Scientist: The target is a DUF397 domain-containing protein from an unclassified Arthrobacter, possibly just one domain of it: MIPKTVSELQYQIAQTRISPASYSIGEFGDDRSCIVQAPDGDWETFNGERGKKLDLRRWDDEGDACVFFVGTLWAQTMQLLHKDNL

The starting nanobody, numbered sequentially rather than by an antibody scheme, is: QVQLVESGGGLVQPGGSLRLSCAASGFTINDNLMGWFRQDPGKEREFVAALLGILGLTAYADSVKGRFTISRDNAKNTLYLQMNNPKPEDTAVYYCARISWDYGEDTDGVADYWGQGTQVTVSS

Predicted complex (target, then binder):
Amino acid sequence: MIPKTVSELQYQIAQTRISPASYSIGEFGDDRSCIVQAPDGDWETFNGERGKKLDLRRWDDEGDACVFFVGTLWAQTMQLLHKDNL
Amino acid sequence: QVQLVESGGGLVQPGGSLRLSCAASGFTINDNLMGWFRQDPGKEREFVAALLGILGLTAYADSVKGRFTISRDNAKNTLYLQMNNPKPEDTAVYYCARISWDYGEDTDGVADYWGQGTQVTVSS
């Protein structure tokens, strides 16, 4: 089950073999999928690139942000599996 | 030592069903990205299904969506592929694999461990 809090998400994803270079939780990271909390308490999901937030989405619900963030990582992995030369 | 052992293959009639099993040792299935792949002689190996158990995530190739189901039993550390309504084009050697999460980077392949394979033949 996808966690509904970022704290639990961070704990569970750390048990996997997912590369830490693929994501950033709680802070901005270049060249990776990010989930952070904004100063106003809303949640942000985006891809970091050269200090900018690409495809930025804001969420008032922490659980929805978690679901979207995990879905982004999952979709990226599935795209790679459909490439040539398996 | 990591090992993946497939079983459950055989001859099945179209419209029937078959369940493949993959017993894993040396690591925990639930914490890893696991997959089923298949290959006909002379063709490239193709993706069938994937599961990341700890997050409850699954994915399927379009050709098997709605017919095949990937699952696992954590107590037995075993991965499954339930094949419902198989078609002659599903005939292949089926492989269980531990998928490399960073596949597509500077990696040597889609998976770091493969089973030996189990033959599935769907009669015409």

How does it sit?

Colleague: Its CDR2 residues Ala50, Leu52, Leu57 and Ala59 cover the target's helical patch around Trp74 and Met78. Framework Phe37 and Phe47 meet the target's Leu81, His82 and Leu86. In CDR3, Asp112 forms a salt bridge with the target's Arg17, which also has the binder's Arg98 close by. Every structure here, like every gain, loss or tie, is a computed estimate rather than a measurement.

Scientist: The first trial makes A50L and L57Y. Ala50 touches the target's Met78, and Leu57 its Ile2, Val70 and Trp74. What happens?

Colleague: The pair is predicted to bind far worse. The nanobody docks differently, with Leu50 on the target's Ala75 and Tyr57 on its Phe68, Gly71 and Thr72. The original arrangement may lack room for one or both larger side chains.

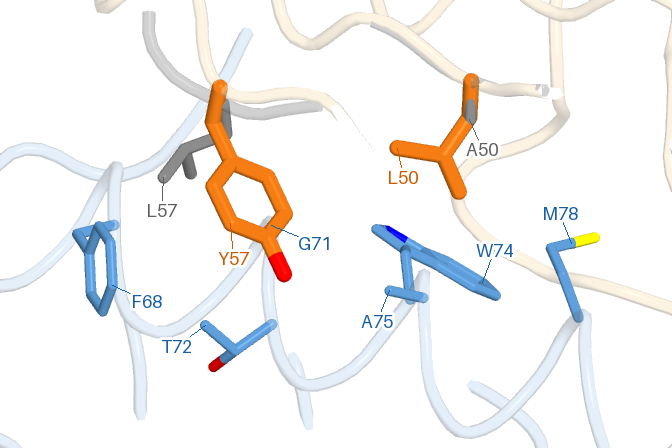
A50L and L57Y near the target's Phe68, Ala75 and Met78, with the old binder laid onto the new pose, old side chains gray, new ones orange and target residues blue. These views use one predicted model apiece and draw its polar contacts as dashes; the discussion ignores those that don't recur across predictions.

Scientist: What about L55W in CDR2? Leu55 only grazes the target's first few residues, Gln12 and Val70.

Colleague: That is predicted to bind better and becomes the running best. Trp55 lies against the target's Ile2, Pro3, Leu9, Ile13, Ile18 and Val70, and hydrogen-bonds to its Gln12. The indole probably fills a hydrophobic hollow that leucine cannot, while supplying a hydrogen-bond donor.

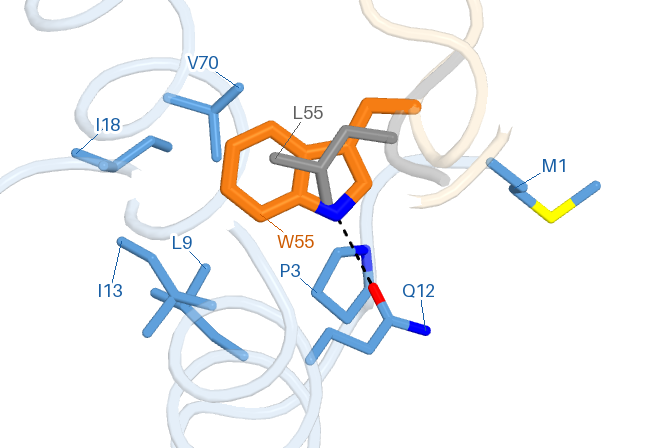
L55W among the target's Pro3, Leu9, Gln12, Ile13 and Val70.

Scientist: Next door is I54F. Ile54 touches the target's Gln12 and makes a backbone hydrogen bond with its Met1.

Colleague: This one is predicted to bind worse. Phe54 keeps those contacts and adds none, while the binder's Thr58 loses its backbone hydrogen bond to the target's Trp74. The ring may nudge CDR2 out of place.

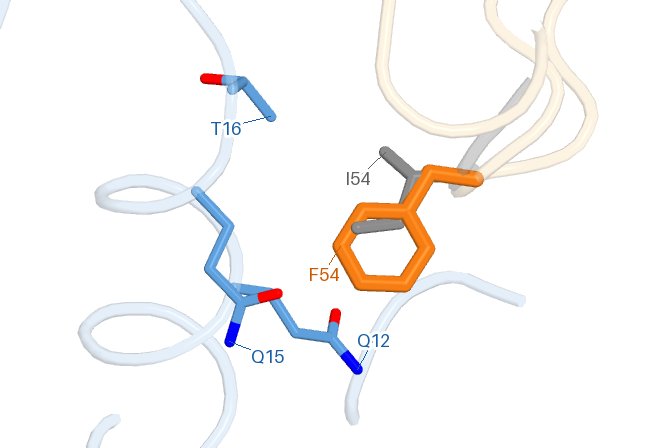
I54F beside the target's Gln12, Gln15 and Thr16.

Scientist: Take D31E, W55Y and Y103K together. Asp31 skims the target's Gln15 to Arg17, Trp55 occupies the hollow, and Tyr103 rests on the target's Leu80.

Colleague: They are predicted to bind far worse. The pose shifts, taking Tyr55 to the target's Trp59, Val67 and Phe68. Glu31 just brushes the target and Lys103 has no steady partner. Losing the indole is a plausible cause, though it isn't tested alone.

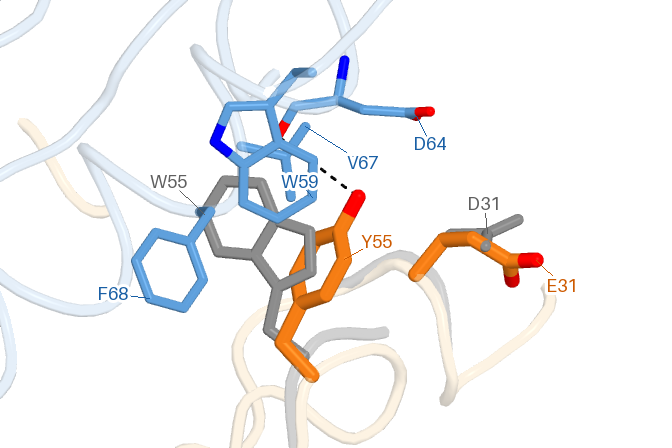
W55Y and D31E near the target's Trp59, Val67 and Phe68, with the old binder overlaid.

Scientist: And Y103G with E105L in CDR3? Tyr103 has that Leu80 contact, and Glu105 hardly reaches the target's Leu86.

Colleague: The design is predicted to bind about the same, so the running best stands. Gly103 makes no lasting contact, and Leu105 only grazes the target's Leu80. The ring at 103 appears dispensable here.

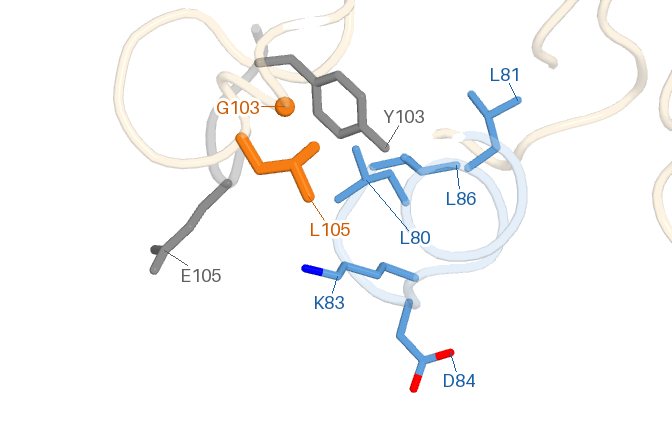
Y103G and E105L near the target's Leu80, Leu81 and Leu86.

Scientist: How does W101Y do? Trp101 touches the target's Arg17, Ile18 and Thr77.

Colleague: It too is predicted to bind about as well, and isn't kept. Tyr101 gives up those contacts and merely brushes the target's Leu80, so they may contribute little in this design.

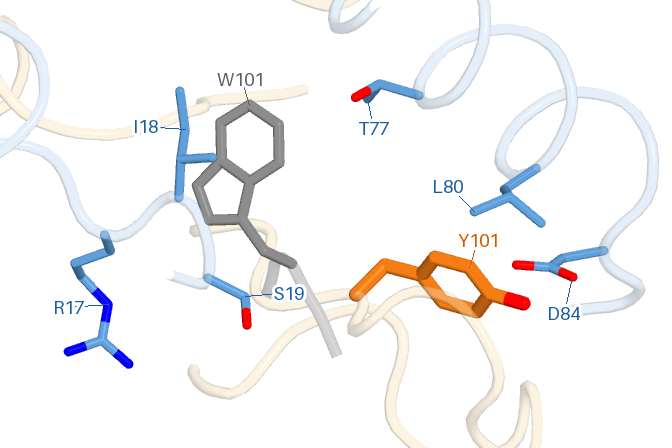
W101Y with the target's Arg17, Ile18, Thr77 and Leu80.

Scientist: Then L52M and G104K. Leu52 sits against the target's Trp74, and Gly104 has no steady contact.

Colleague: Together they are predicted to bind better, giving a new running best. Met52 reaches the target's Thr16 as well as Trp74, and the binder's Leu33 and Ala50 gain contact with the target's Met78. Lys104 finds no partner. Methionine's flexible length may improve the fit, but neither change is isolated.

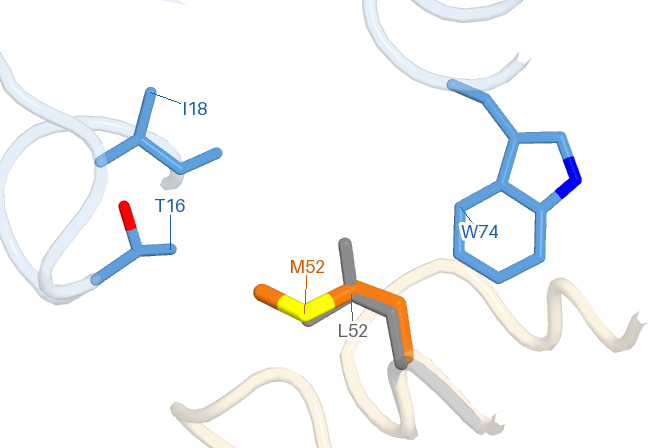
L52M among the target's Thr16, Ile18 and Trp74.

Scientist: Now W101L. In this design Trp101 touches the target's Ile18, Leu73, Trp74 and Thr77, with hydrogen bonds to Thr77.

Colleague: Leucine there is predicted to bind worse. It moves to the target's Leu80 and Leu81, the Thr77 bonds go, and the binder's Leu33 and Ala50 leave the target's Met78. Tryptophan seems to matter more now that it is better seated.

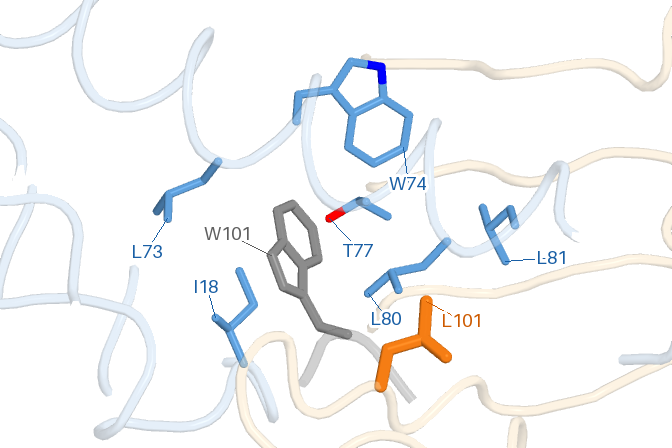
W101L with the target's Trp74, Thr77, Leu80 and Leu81.

Scientist: What of I54R with D108A? Ile54 still meets the target's Met1 and Gln12, while Asp108 touches nothing consistently.

Colleague: The combination is predicted to bind worse. Arg54 adds a hydrogen bond to the target's Gln15 and Ala108 stays free, but the binder's Trp101 and Tyr103 lose hydrogen bonds to the target's Thr77 and Leu80. Those CDR3 losses may outweigh the gain.

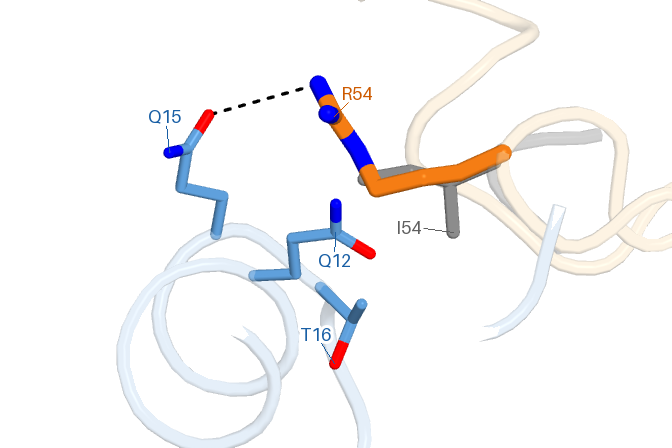
I54R next to the target's Gln12, Gln15 and Thr16.

Scientist: Suppose I54R and W101L come with R98P. Ile54 and Trp101 sit as before, and Arg98 lies against the target's Arg17.

Colleague: This trio is predicted to bind better and is carried forward. Pro98 still touches Arg17, Arg54 keeps isoleucine's contacts, and Leu101 rests on the target's Thr77. The binder's Asn32 now hydrogen-bonds to Arg17's backbone, and its Leu33 reaches the target's Ile18. Since the other changes featured in losing trials, relief of charge repulsion at 98 is an attractive explanation, but R98P is never tested alone.

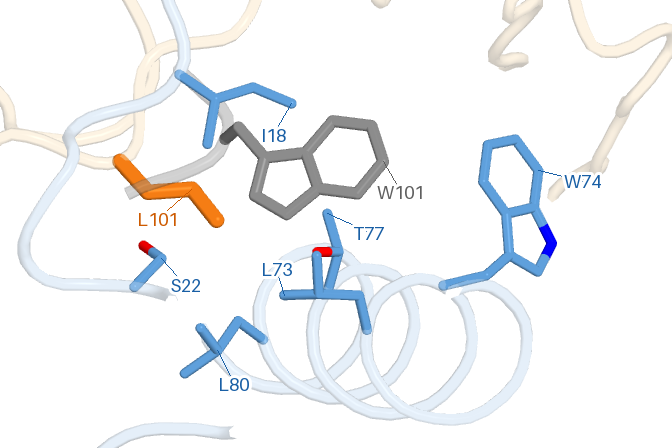
W101L near the target's Ile18, Trp74, Thr77 and Leu80.

Scientist: Next, M52L and E105Y. Met52 now only skims the target's Thr16 and Trp74, and Glu105 has no regular partner.

Colleague: They are predicted to bind far worse. Leu52 touches the target's Trp74 and Tyr105 nothing steadily, while the binder's Asn32 and Leu33 lose their newly gained contacts. Methionine may help position neighbouring CDR1, though Tyr105 could also be responsible.

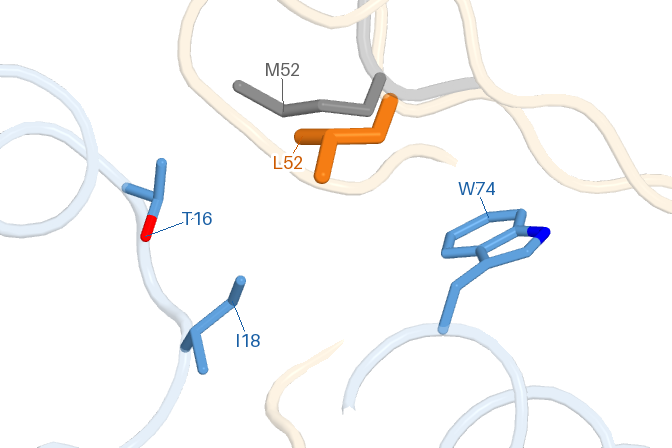
M52L beside the target's Thr16, Ile18 and Trp74.

Scientist: And N32P, M52E and R54K? Asn32 holds the target's Thr16 and Arg17 backbone, Met52 grazes its Trp74, and Arg54 meets its Met1 and Gln12.

Colleague: That set is predicted to bind much worse. Lys54 hydrogen-bonds to the target's Gln15 but loses Met1. Pro32 cannot donate a hydrogen bond, and Glu52 puts a charge against the target's Trp74. Any of these could be costly.

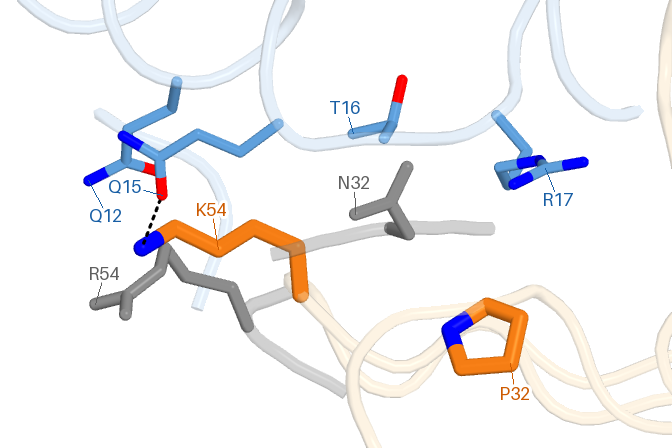
R54K and N32P with the target's Gln12, Gln15, Thr16 and Arg17.

Scientist: Consider L57I with D102Y. Leu57 lies on the target's Trp74, and Asp102 on its Ser19.

Colleague: The result is predicted to bind far worse. Ile57 still touches Trp74, while Tyr102 leaves Ser19 and just brushes the target's Ser22. These modest differences don't explain so large a drop.

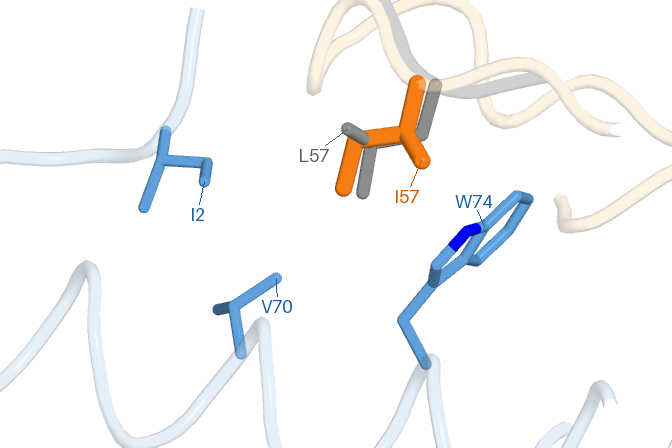
L57I near the target's Ile2, Val70 and Trp74.

Scientist: What does L57I do alone, starting from the same Trp74 contact?

Colleague: Even alone, it is predicted to bind far worse. The pose shifts and Ile57 lands on the target's Phe68. Isoleucine branches closer to the backbone than leucine, so the site probably demands a particular shape as well as hydrophobicity.

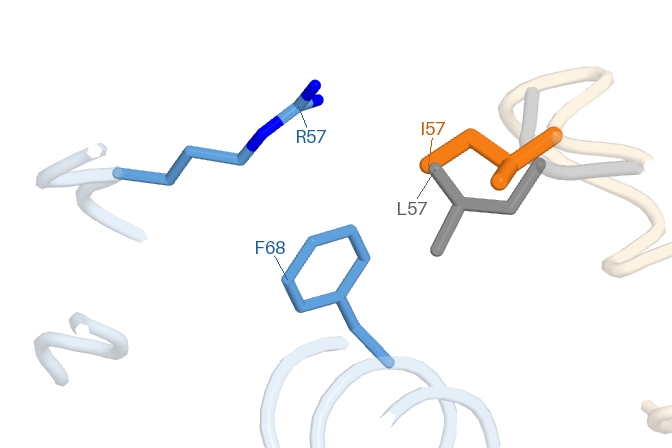
L57I near the target's Arg57 and Phe68, with the old binder overlaid.

Scientist: Try Y103S, D112G and Y113H. Tyr103 now lacks a steady contact, Asp112 forms the salt bridge with the target's Arg17, and Tyr113 leans on that arginine.

Colleague: This design is predicted to bind much worse. His113 hydrogen-bonds to Arg17, but neither Ser103 nor Gly112 holds the target. Losing the salt bridge is the likeliest cause, though the changes aren't separated.

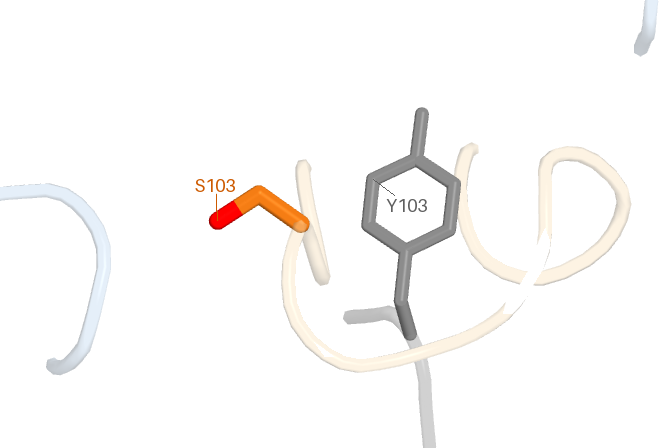
Y103S with the old binder overlaid and no target residue close enough to draw.

Scientist: How about Y103S with N32R, replacing the asparagine that bonds to the target's Arg17 backbone?

Colleague: It is predicted to bind worse. Ser103 only grazes the target's Ser19. Arg32 loses the hydrogen bond and brings positive charge beside Arg17, so repulsion may be back.

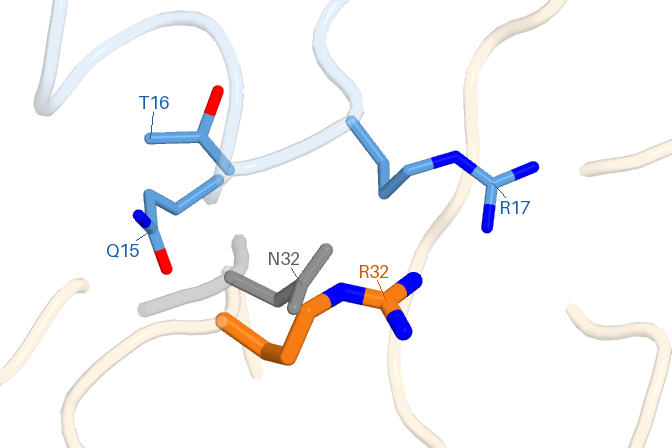
N32R beside the target's Gln15, Thr16 and Arg17.

Scientist: And A50G? Ala50 touches the target's Met78.

Colleague: Removing that methyl gives a design predicted to bind far worse. Gly50 leaves Met78 and scarcely reaches the target's Trp74, and the binder's Asn32 and Pro98 let go of the target's Arg17. Given the earlier leucine trial, this spot seems to need a small but real side chain.

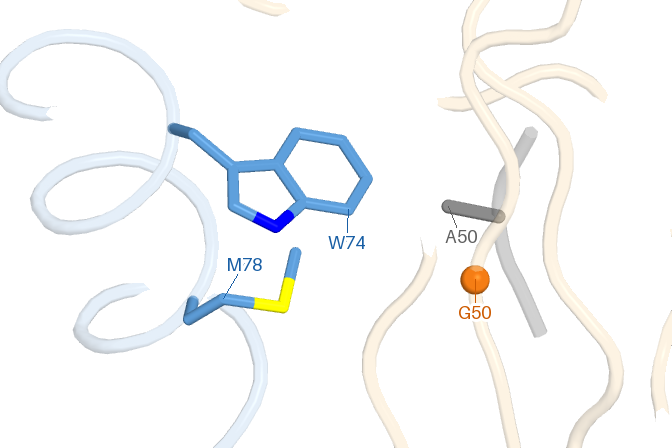
A50G near the target's Trp74 and Met78.

Scientist: Take L33N, R54I and W55L. Leu33 touches the target's Ile18 and Trp74, Arg54 its Met1 and Gln12, and Trp55 fills the hollow.

Colleague: These are predicted to bind far worse. Asn33 keeps only Trp74, Ile54 loses the Met1 bond, and Leu55 retains just the target's Ile2 and Val70. That agrees with tryptophan's earlier advantage, although the other changes may contribute.

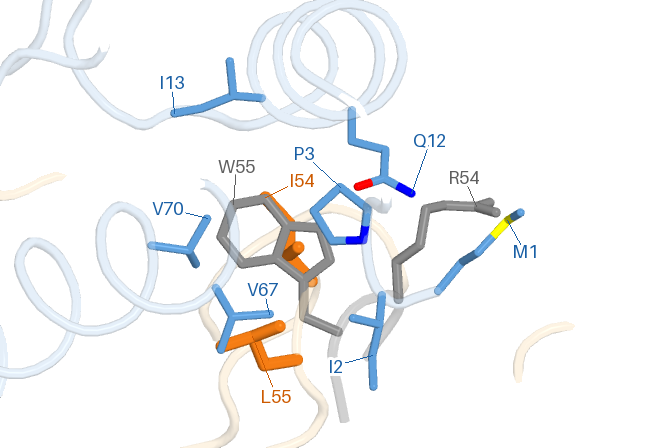
W55L and R54I with the target's Ile2, Pro3, Gln12 and Val70.

Scientist: What about D31Y, L57I and I99V? Asp31 touches the target's Gln15, Leu57 its Trp74, and Ile99 its Leu81.

Colleague: They are predicted to bind far worse, in a different pose. Tyr31 hydrogen-bonds to the target's Lys4 and Asp61, Ile57 moves to its Phe68, and Val99 to its Trp74. L57I could account for this by itself.

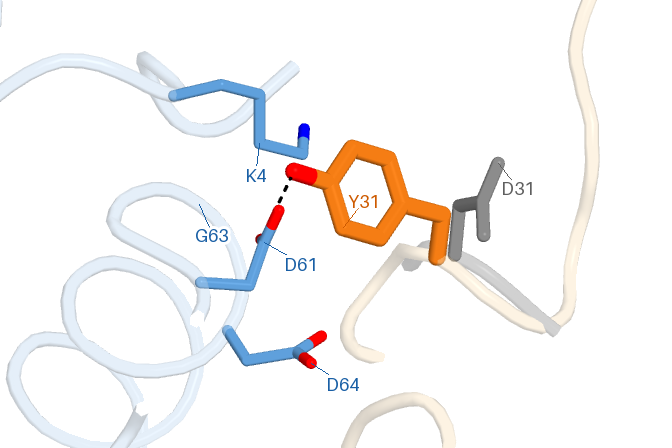
D31Y near the target's Lys4, Asp61 and Gly63, with the old binder overlaid.

Scientist: Which design comes out best overall?

Colleague: The one carrying L52M, I54R, L55W, R98P, W101L and G104K. It is predicted to bind far better than the start, with a confidently modelled interface. Its sequence is: QVQLVESGGGLVQPGGSLRLSCAASGFTINDNLMGWFRQDPGKEREFVAALMGRWGLTAYADSVKGRFTISRDNAKNTLYLQMNNPKPEDTAVYYCAPISLDYKEDTDGVADYWGQGTQVTVSS

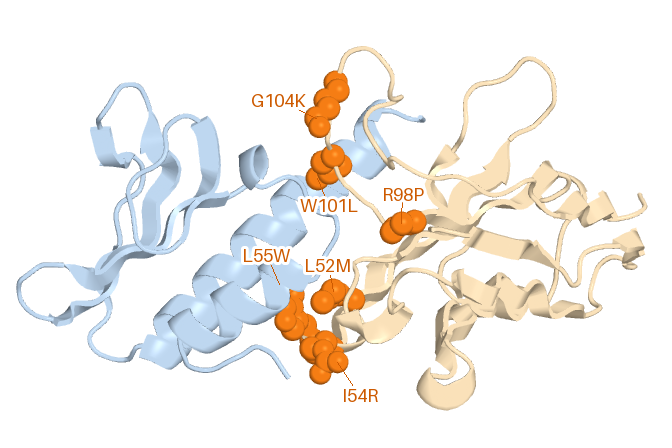
The final complex, with the target pale blue, the binder pale orange and side chains that differ from the start as orange spheres.

Scientist: So what does this target want from a binder?

Colleague: The predictions favor tryptophan at binder position 55, filling the hollow around the target's Ile2, Leu9, Ile13 and Val70 and bonding to its Gln12. The target's Trp74 and Met78 want closely fitted hydrophobic partners: leucine at 57, alanine at 50 and, less certainly, methionine at 52 and leucine at 33. The binder's Phe37, Phe47 and Ile99 cover the target's Leu81 end, though their importance isn't tested individually.

Around the target's Arg17, the predictions favor the binder's Asp112 for the salt bridge, Asn32 for the backbone hydrogen bond, and an uncharged residue at 98, although that evidence comes from combined changes. Position 103 seems tolerant, and the preference at 101 depends on its surroundings. They argue against positive charge beside Arg17, isoleucine at 57, phenylalanine at 54, glycine or probably anything bulky at 50, and smaller side chains at 55.